Client: The target is ribonuclease HI from Nakamurella. The site combines an exposed strand, flanked by positive charges, with a partly hydrophobic helical surface. How can a 92-residue minibinder satisfy both?

The target sequence is: MIHPAGCGNLVGMEHGLTLTFGTDGSCLRNPDGPTGWAYICDNGNYAYGGRASGTNQIGELMAILTVLRDHPHQPLEIQSDSAYAIGCSSTWKPGWQRAGYVRKTGPIANLDIIREIHQLLDGRGAPVRFVKVKAHLRDESVHPLNVRADELAGRGARGAQAARGDVLEAGHWPLAGSPTAHPPTPTTVLRPPVEPGPPSRAVLRPGAEPARPEAQFLF

The starting binder is: MEVVFEDAKLVRDEDGDLWLVVRDEDDEEPPPYNLSKMPALVQDGNTARAVGFDEDSGVLLYIRLKKEGDDLTAIVNEIDKEEYEELLEELS

In silico complex, binder last:
Amino acid sequence: MIHPAGCGNLVGMEHGLTLTFGTDGSCLRNPDGPTGWAYICDNGNYAYGGRASGTNQIGELMAILTVLRDHPHQPLEIQSDSAYAIGCSSTWKPGWQRAGYVRKTGPIANLDIIREIHQLLDGRGAPVRFVKVKAHLRDESVHPLNVRADELAGRGARGAQAARGDVLEAGHWPLAGSPTAHPPTPTTVLRPPVEPGPPSRAVLRPGAEPARPEAQFLF
Amino acid sequence: MEVVFEDAKLVRDEDGDLWLVVRDEDDEEPPPYNLSKMPALVQDGNTARAVGFDEDSGVLLYIRLKKEGDDLTAIVNEIDKEEYEELLEELS
């Protein structure tokens, strides 16, 4: 069991502060090569694992799963650069559950991991927020947790390669001593900034500006 | 549940429908959201809000957008019927 004792502060707290996690996966040869996954919390606690054979998708899903397994009670923010893994954990969940995990185009890949993620999400009392961060971002000043999770996932994959088998590690990697403030992802940016007055809205219907609102975004 | 996409895109299809695309370039999933099918879409400066039923997921969604330079952020919330009715009234 790799439970960083400091992650989550106190076991069993129902209304603790939100824990923020960077997550990432690594696959040294996709598909069927050594595969790693990792999370790191903004308090510096981390875990990573690896296995001798897997895929990029397995790594990304396992990182999210491991956060959920290790932190069943705390409010969470889970950052990932994989729209696939976030989609599996969120967007597709209600439809897949309603359809009994049956798909016309063939079996759902990685279904065992996905079902466990869904079961853990359904069993929680505390909320989870997913954040899709930009892929391939090398600027640590923007998403330092995901940059560090990438390094840790690589350790998992290389460790599994060297061991020719499963590896599992937990530890502490402080971010400049204290949990580093990381921007909450832009949920904070969608307040209409404009009024003291009534919200504008006639614009919202086709007669007003069906082609304009999106064009203003894209100037 | 709340999902934030820091690298979303807006795309218009051949029929003029406006889509919010959140998937990575090489992936087919997750599917995009059809904003033109939502009963409300409000823009205010560099922000927008939409509320509606998403046929692909089968749930009611509240979607907030913010444009900052070349970056588009989308915040997608699954909401219940009571929240939907309140937001639809507010945005209508």

Consultant: It begins by pairing its first strand with the target's and laying a loop against the helical surface. All structures and binding effects here come from computation, not measurement. Each mutant changes the binder and is compared with the reference, the best design so far.

Client: Take R12Y with P30R. Arg12 grazes target Pro210, Ala211 and Glu214; loop residue Pro30 rests on target Ala83, Thr91 and Trp92. Is this mutant stronger or weaker?

Consultant: Much weaker, by prediction, with no reliable pose. Arginine may suit that compact patch poorly, but either change could be responsible.

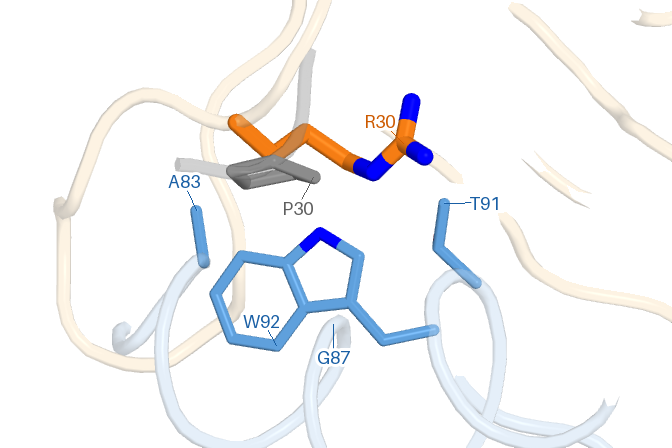
P30R overlaid on the reference pose near target Ala83, Thr91 and Trp92, with the old side chain gray, the new orange and target residues blue. Each close-up shows one of several predicted models, with close polar atoms joined by dashes; the discussion ignores those that don't recur across predictions.

Client: Characterise L18V with D71E. Both are strand positions: Leu18 has no steady target contact, while Asp71 forms a salt bridge with target Lys134.

Consultant: Unfavourable: predicted binding suffers. The pose shifts, Glu71 only brushes Lys134, and Val18 makes no lasting contact. Loosening that pairing may hurt, though neither change is isolated.

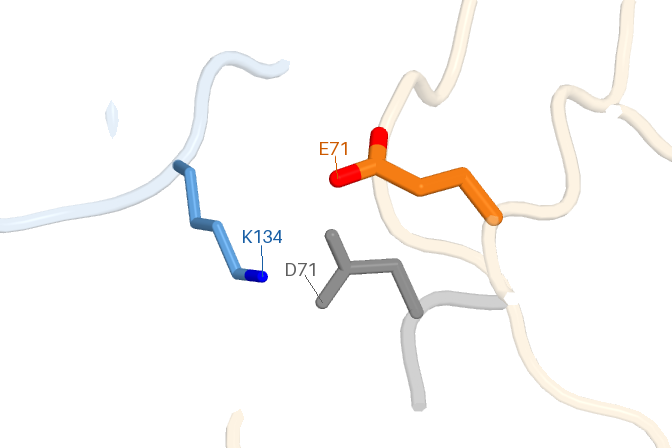
D71E beside target Lys134.

Client: Help me understand how E90D with S92N affects recognition. Neither residue, at the binder's tail end, steadily touches the target.

Consultant: Predicted recognition looks essentially the same. The pose moves, but both replacements stay clear, which probably explains it.

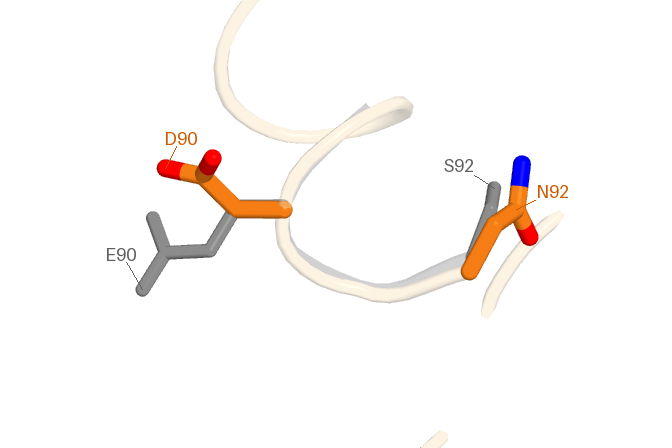
S92N and E90D, with the old binder overlaid on the new pose and no target residue close enough to draw.

Client: Loop residue Asn46 also lacks a steady contact. Would N46L give a stronger or weaker binder?

Consultant: Neither; the prediction is comparable. Leucine finds no partner either, and a new salt bridge from binder Glu29 to target Arg103 brings no evident benefit.

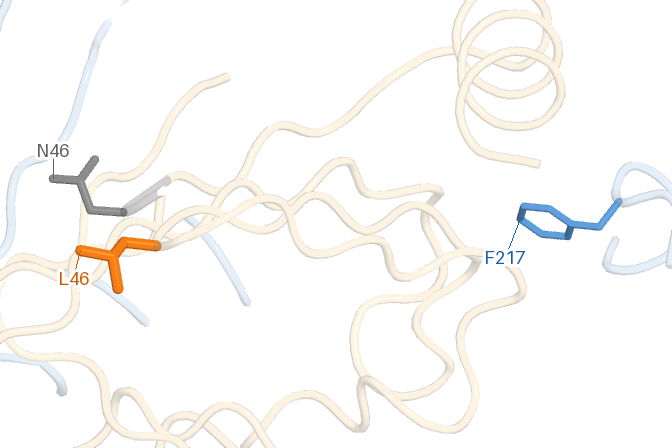
N46L near target Phe217.

Client: In the first strand, Glu2 lies against target Arg129, forms a salt bridge with it, and hydrogen-bonds backbone to backbone with target Phe130. Which describes E2D, stronger or weaker?

Consultant: Far weaker in the model. Asp2 keeps the packing and backbone bond, but the pose shifts and the salt bridge disappears. Aspartate, one carbon shorter, probably cannot reach.

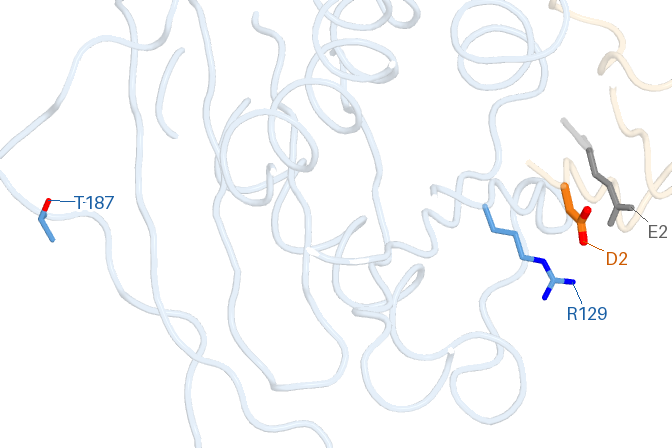
E2D beside target Arg129 and Thr187.

Client: Characterise E2L, at that same Arg129 contact, together with V42Y, at a strand position without steady contact.

Consultant: Strongly unfavourable, as computed. Leu2 also keeps the packing and backbone bond without the salt bridge; Tyr42 finds no partner. Tyrosine could contribute, but both position 2 mutants suggest a need for charge with sufficient reach.

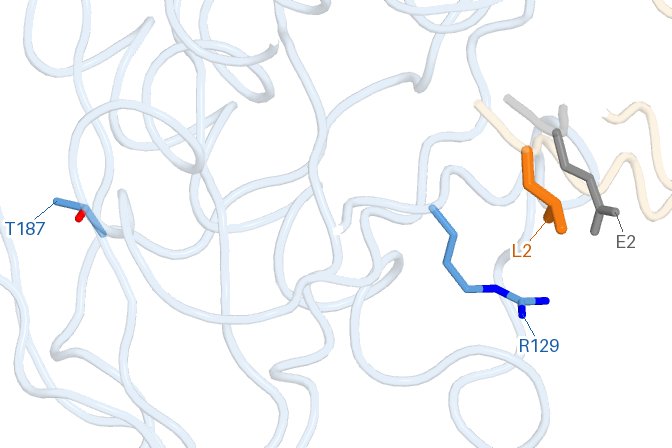
E2L beside target Arg129 and Thr187.

Client: Strand residue Gln43 just brushes target Phe217. What does Q43G do to recognition?

Consultant: Essentially nothing, by prediction. Gly43 skims target Phe219. In the shifted pose, binder Ala48 gains packing on Phe219 while binder Phe5 leaves target Ile86, so gains and losses may cancel.

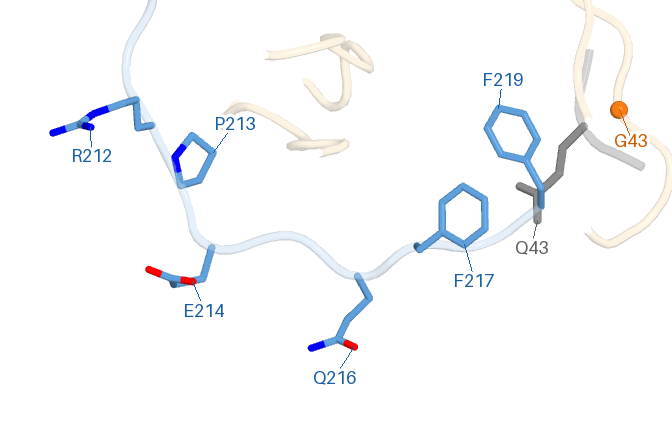
Q43G near target Glu214, Phe217 and Phe219.

Client: If S92W were made at the binder's last residue, which has no steady contact, would it be stronger or weaker?

Consultant: Weaker, the model says. The pose shifts, but the tryptophan stays off the target too, so the contacts don't explain this.

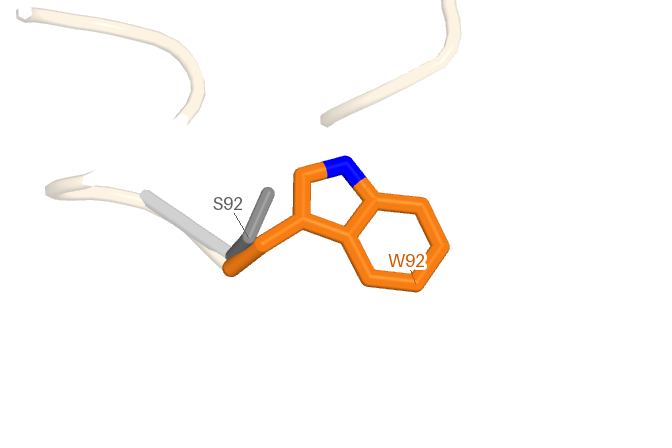
S92W, with the old binder overlaid on the new pose and no target residue close enough to draw.

Client: Val4, in the first strand, makes backbone hydrogen bonds with target Phe130 and Lys132 and sits against target Val131. Is V4S stronger or weaker?

Consultant: Predicted to be weaker. Serine retains those contacts, though binder Glu6 loses its packing on Val131. A small polar residue probably covers Val131 less well and favours a strand less.

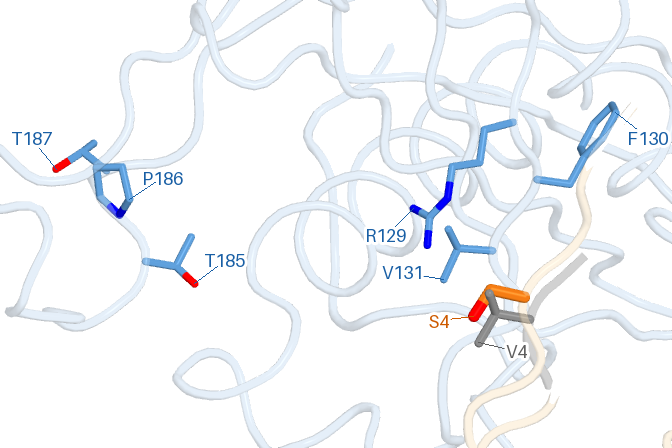
V4S beside target Arg129, Phe130 and Val131.

Client: Characterise T73S, at a strand position with no steady target contact.

Consultant: Neutral: computed binding is about unaltered. Serine also stays clear. Binder Glu6 gains a hydrogen bond to the backbone of target Lys134 but leaves target Val131, among exchanges that may balance.

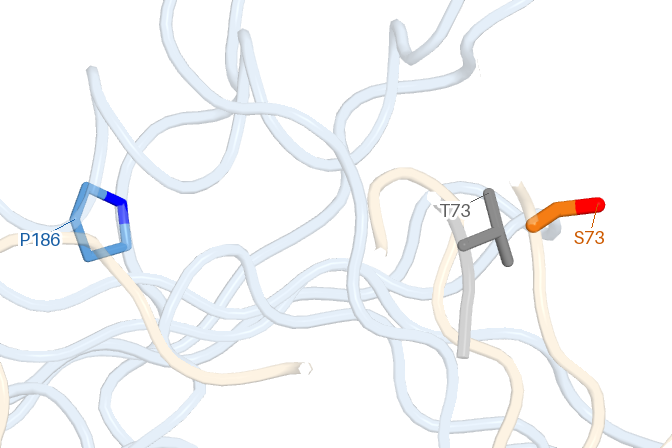
T73S near target Pro186.

Client: Loop residue Asp24 hydrogen-bonds to the backbone of target Ala83 and forms a salt bridge with target Lys132. How does D24L affect recognition?

Consultant: Predicted recognition suffers badly, and no dependable pose emerges. Leucine can make neither interaction and may leave those polar groups unsatisfied.

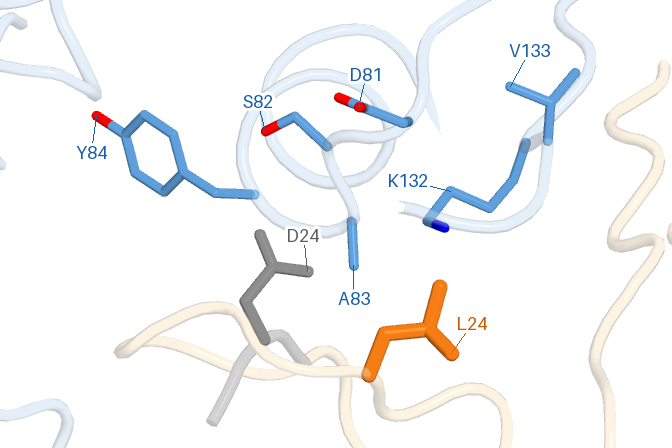
D24L near target Ser82, Ala83 and Lys132.

Client: Back to Asp71 and its salt bridge with target Lys134. Would D71W be stronger or weaker?

Consultant: Stronger by prediction, so it becomes the reference. Trp71 packs against Lys134, plausibly along its hydrocarbon stem. Since glutamate barely reached it, close contact may matter more than charge. The shifted pose adds binder Val22 on target Lys132 and binder Pro31 on target Thr91, although Asp24 loses its salt bridge.

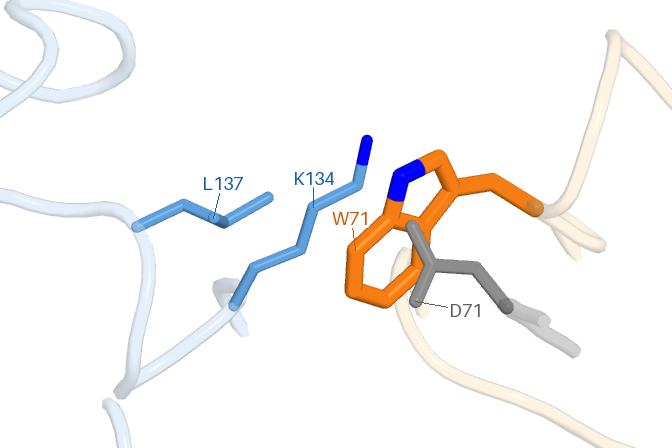
D71W beside target Lys134 and Leu137.

Client: In this reference, Glu29 lightly touches target Trp92 and Leu204, and Pro32 grazes target Glu209. Is E29F with P32S stronger or weaker?

Consultant: Modelled as stronger, and both changes carry forward. Phe29 packs on target Ala202 and Pro206, while Ser32 skims target Thr91 and Leu204. Binder Asp24 and Pro31 settle against target Ala83, and binder Tyr33 hydrogen-bonds to Thr91. The segment may seat better, but neither change can be credited alone.

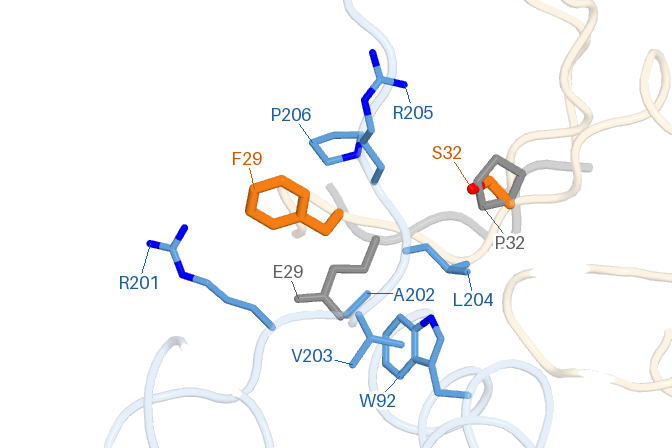
E29F and P32S near target Trp92, Ala202, Leu204 and Pro206.

Client: Characterise V4I, where valine pairs with the target strand and contacts its Val131.

Consultant: Neutral in the prediction, so valine stays. Isoleucine preserves those contacts and also reaches target Arg129. Given the serine result, a branched hydrophobic side chain seems sufficient.

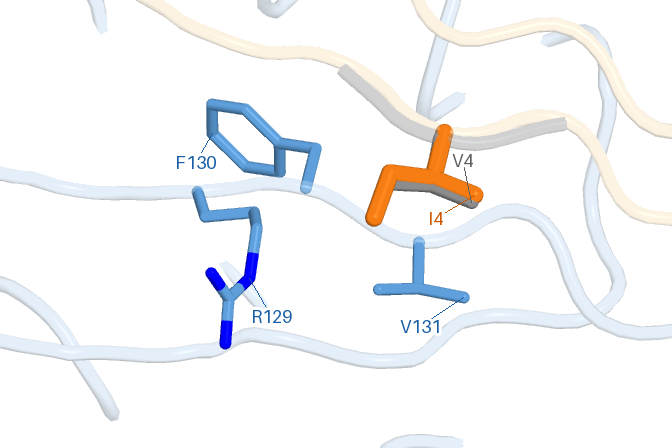
V4I beside target Arg129, Phe130 and Val131.

Client: Pro31, in a strand, rests on target Ala83, Thr91 and Trp92. What does P31I mean for recognition?

Consultant: Predicted recognition improves, making this the reference. Isoleucine keeps all three contacts and adds target Ile86 and Gly87, probably filling the helical patch more fully. Binder Asp24 also regains its salt bridge with target Lys132.

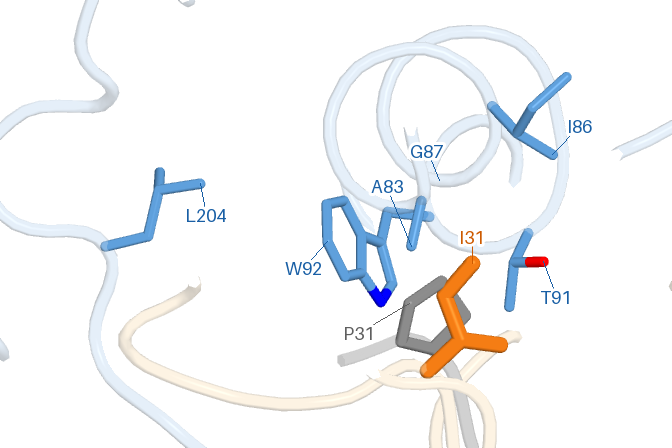
P31I among target Ala83, Ile86, Gly87, Thr91 and Trp92.

Client: Ile31 now covers that patch, and strand residue Leu10 lies on target Phe217. Would L10I with I31Y be stronger or weaker?

Consultant: Much weaker, as modelled. Ile10 contacts target Leu218 instead. Tyr31 hydrogen-bonds to the backbone of target Ala83 and Gly87 but loses Ile86, as does binder Phe5, and binder Tyr33 leaves target Thr91. The ring may be too bulky, though L10I could share the blame.

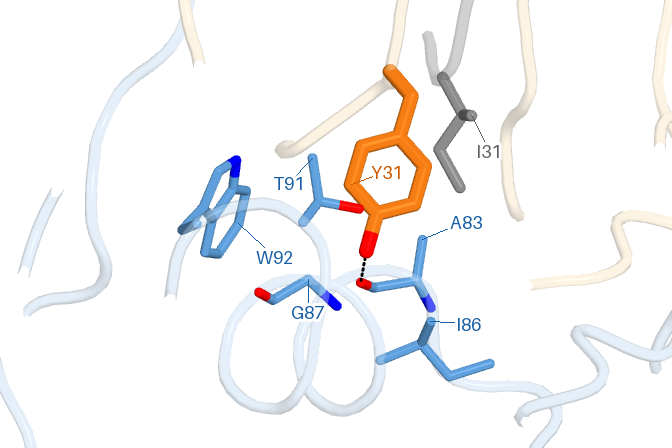
I31Y among target Ala83, Ile86, Gly87, Thr91 and Trp92.

Client: Which design is best overall?

Consultant: The one carrying E29F, P31I, P32S and D71W. It has a confidently modelled interface and is predicted to bind far better than the start.

Its sequence is: MEVVFEDAKLVRDEDGDLWLVVRDEDDEFPISYNLSKMPALVQDGNTARAVGFDEDSGVLLYIRLKKEGDWLTAIVNEIDKEEYEELLEELS

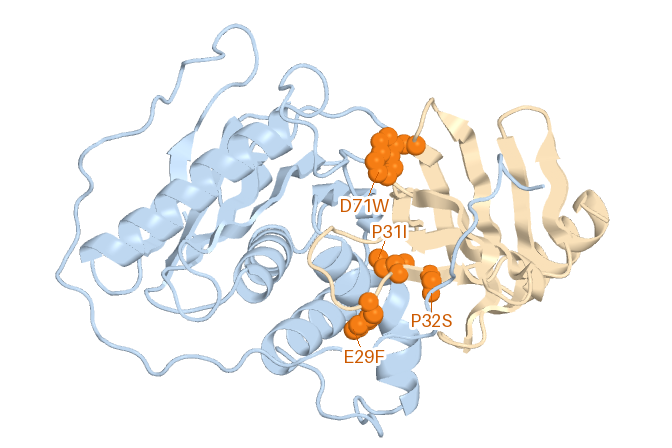
The final complex, with the target pale blue, the binder pale orange and side chains that differ from the start as orange spheres.

Client: So what does this target want?

Consultant: The predictions favor a binder strand paired with target Phe130 and Lys132, with glutamate at position 2 reaching target Arg129 and valine or isoleucine at 4 covering target Val131. They favor aspartate at 24 by the backbone of target Ala83, isoleucine at 31 in the helical patch, and tryptophan at 71 against target Lys134. Phe29 and Ser32 are supported only as a pair. Binder Leu10, Ala48, Leu65 and Leu72 also gather around target Phe217, though their individual value is unknown.

The predictions argue against shortening or neutralising Glu2, serine at 4, leucine at 24 and tryptophan at the binder's end. Arginine at 30 and tyrosine at 31 are suspect, but each appears only alongside another change.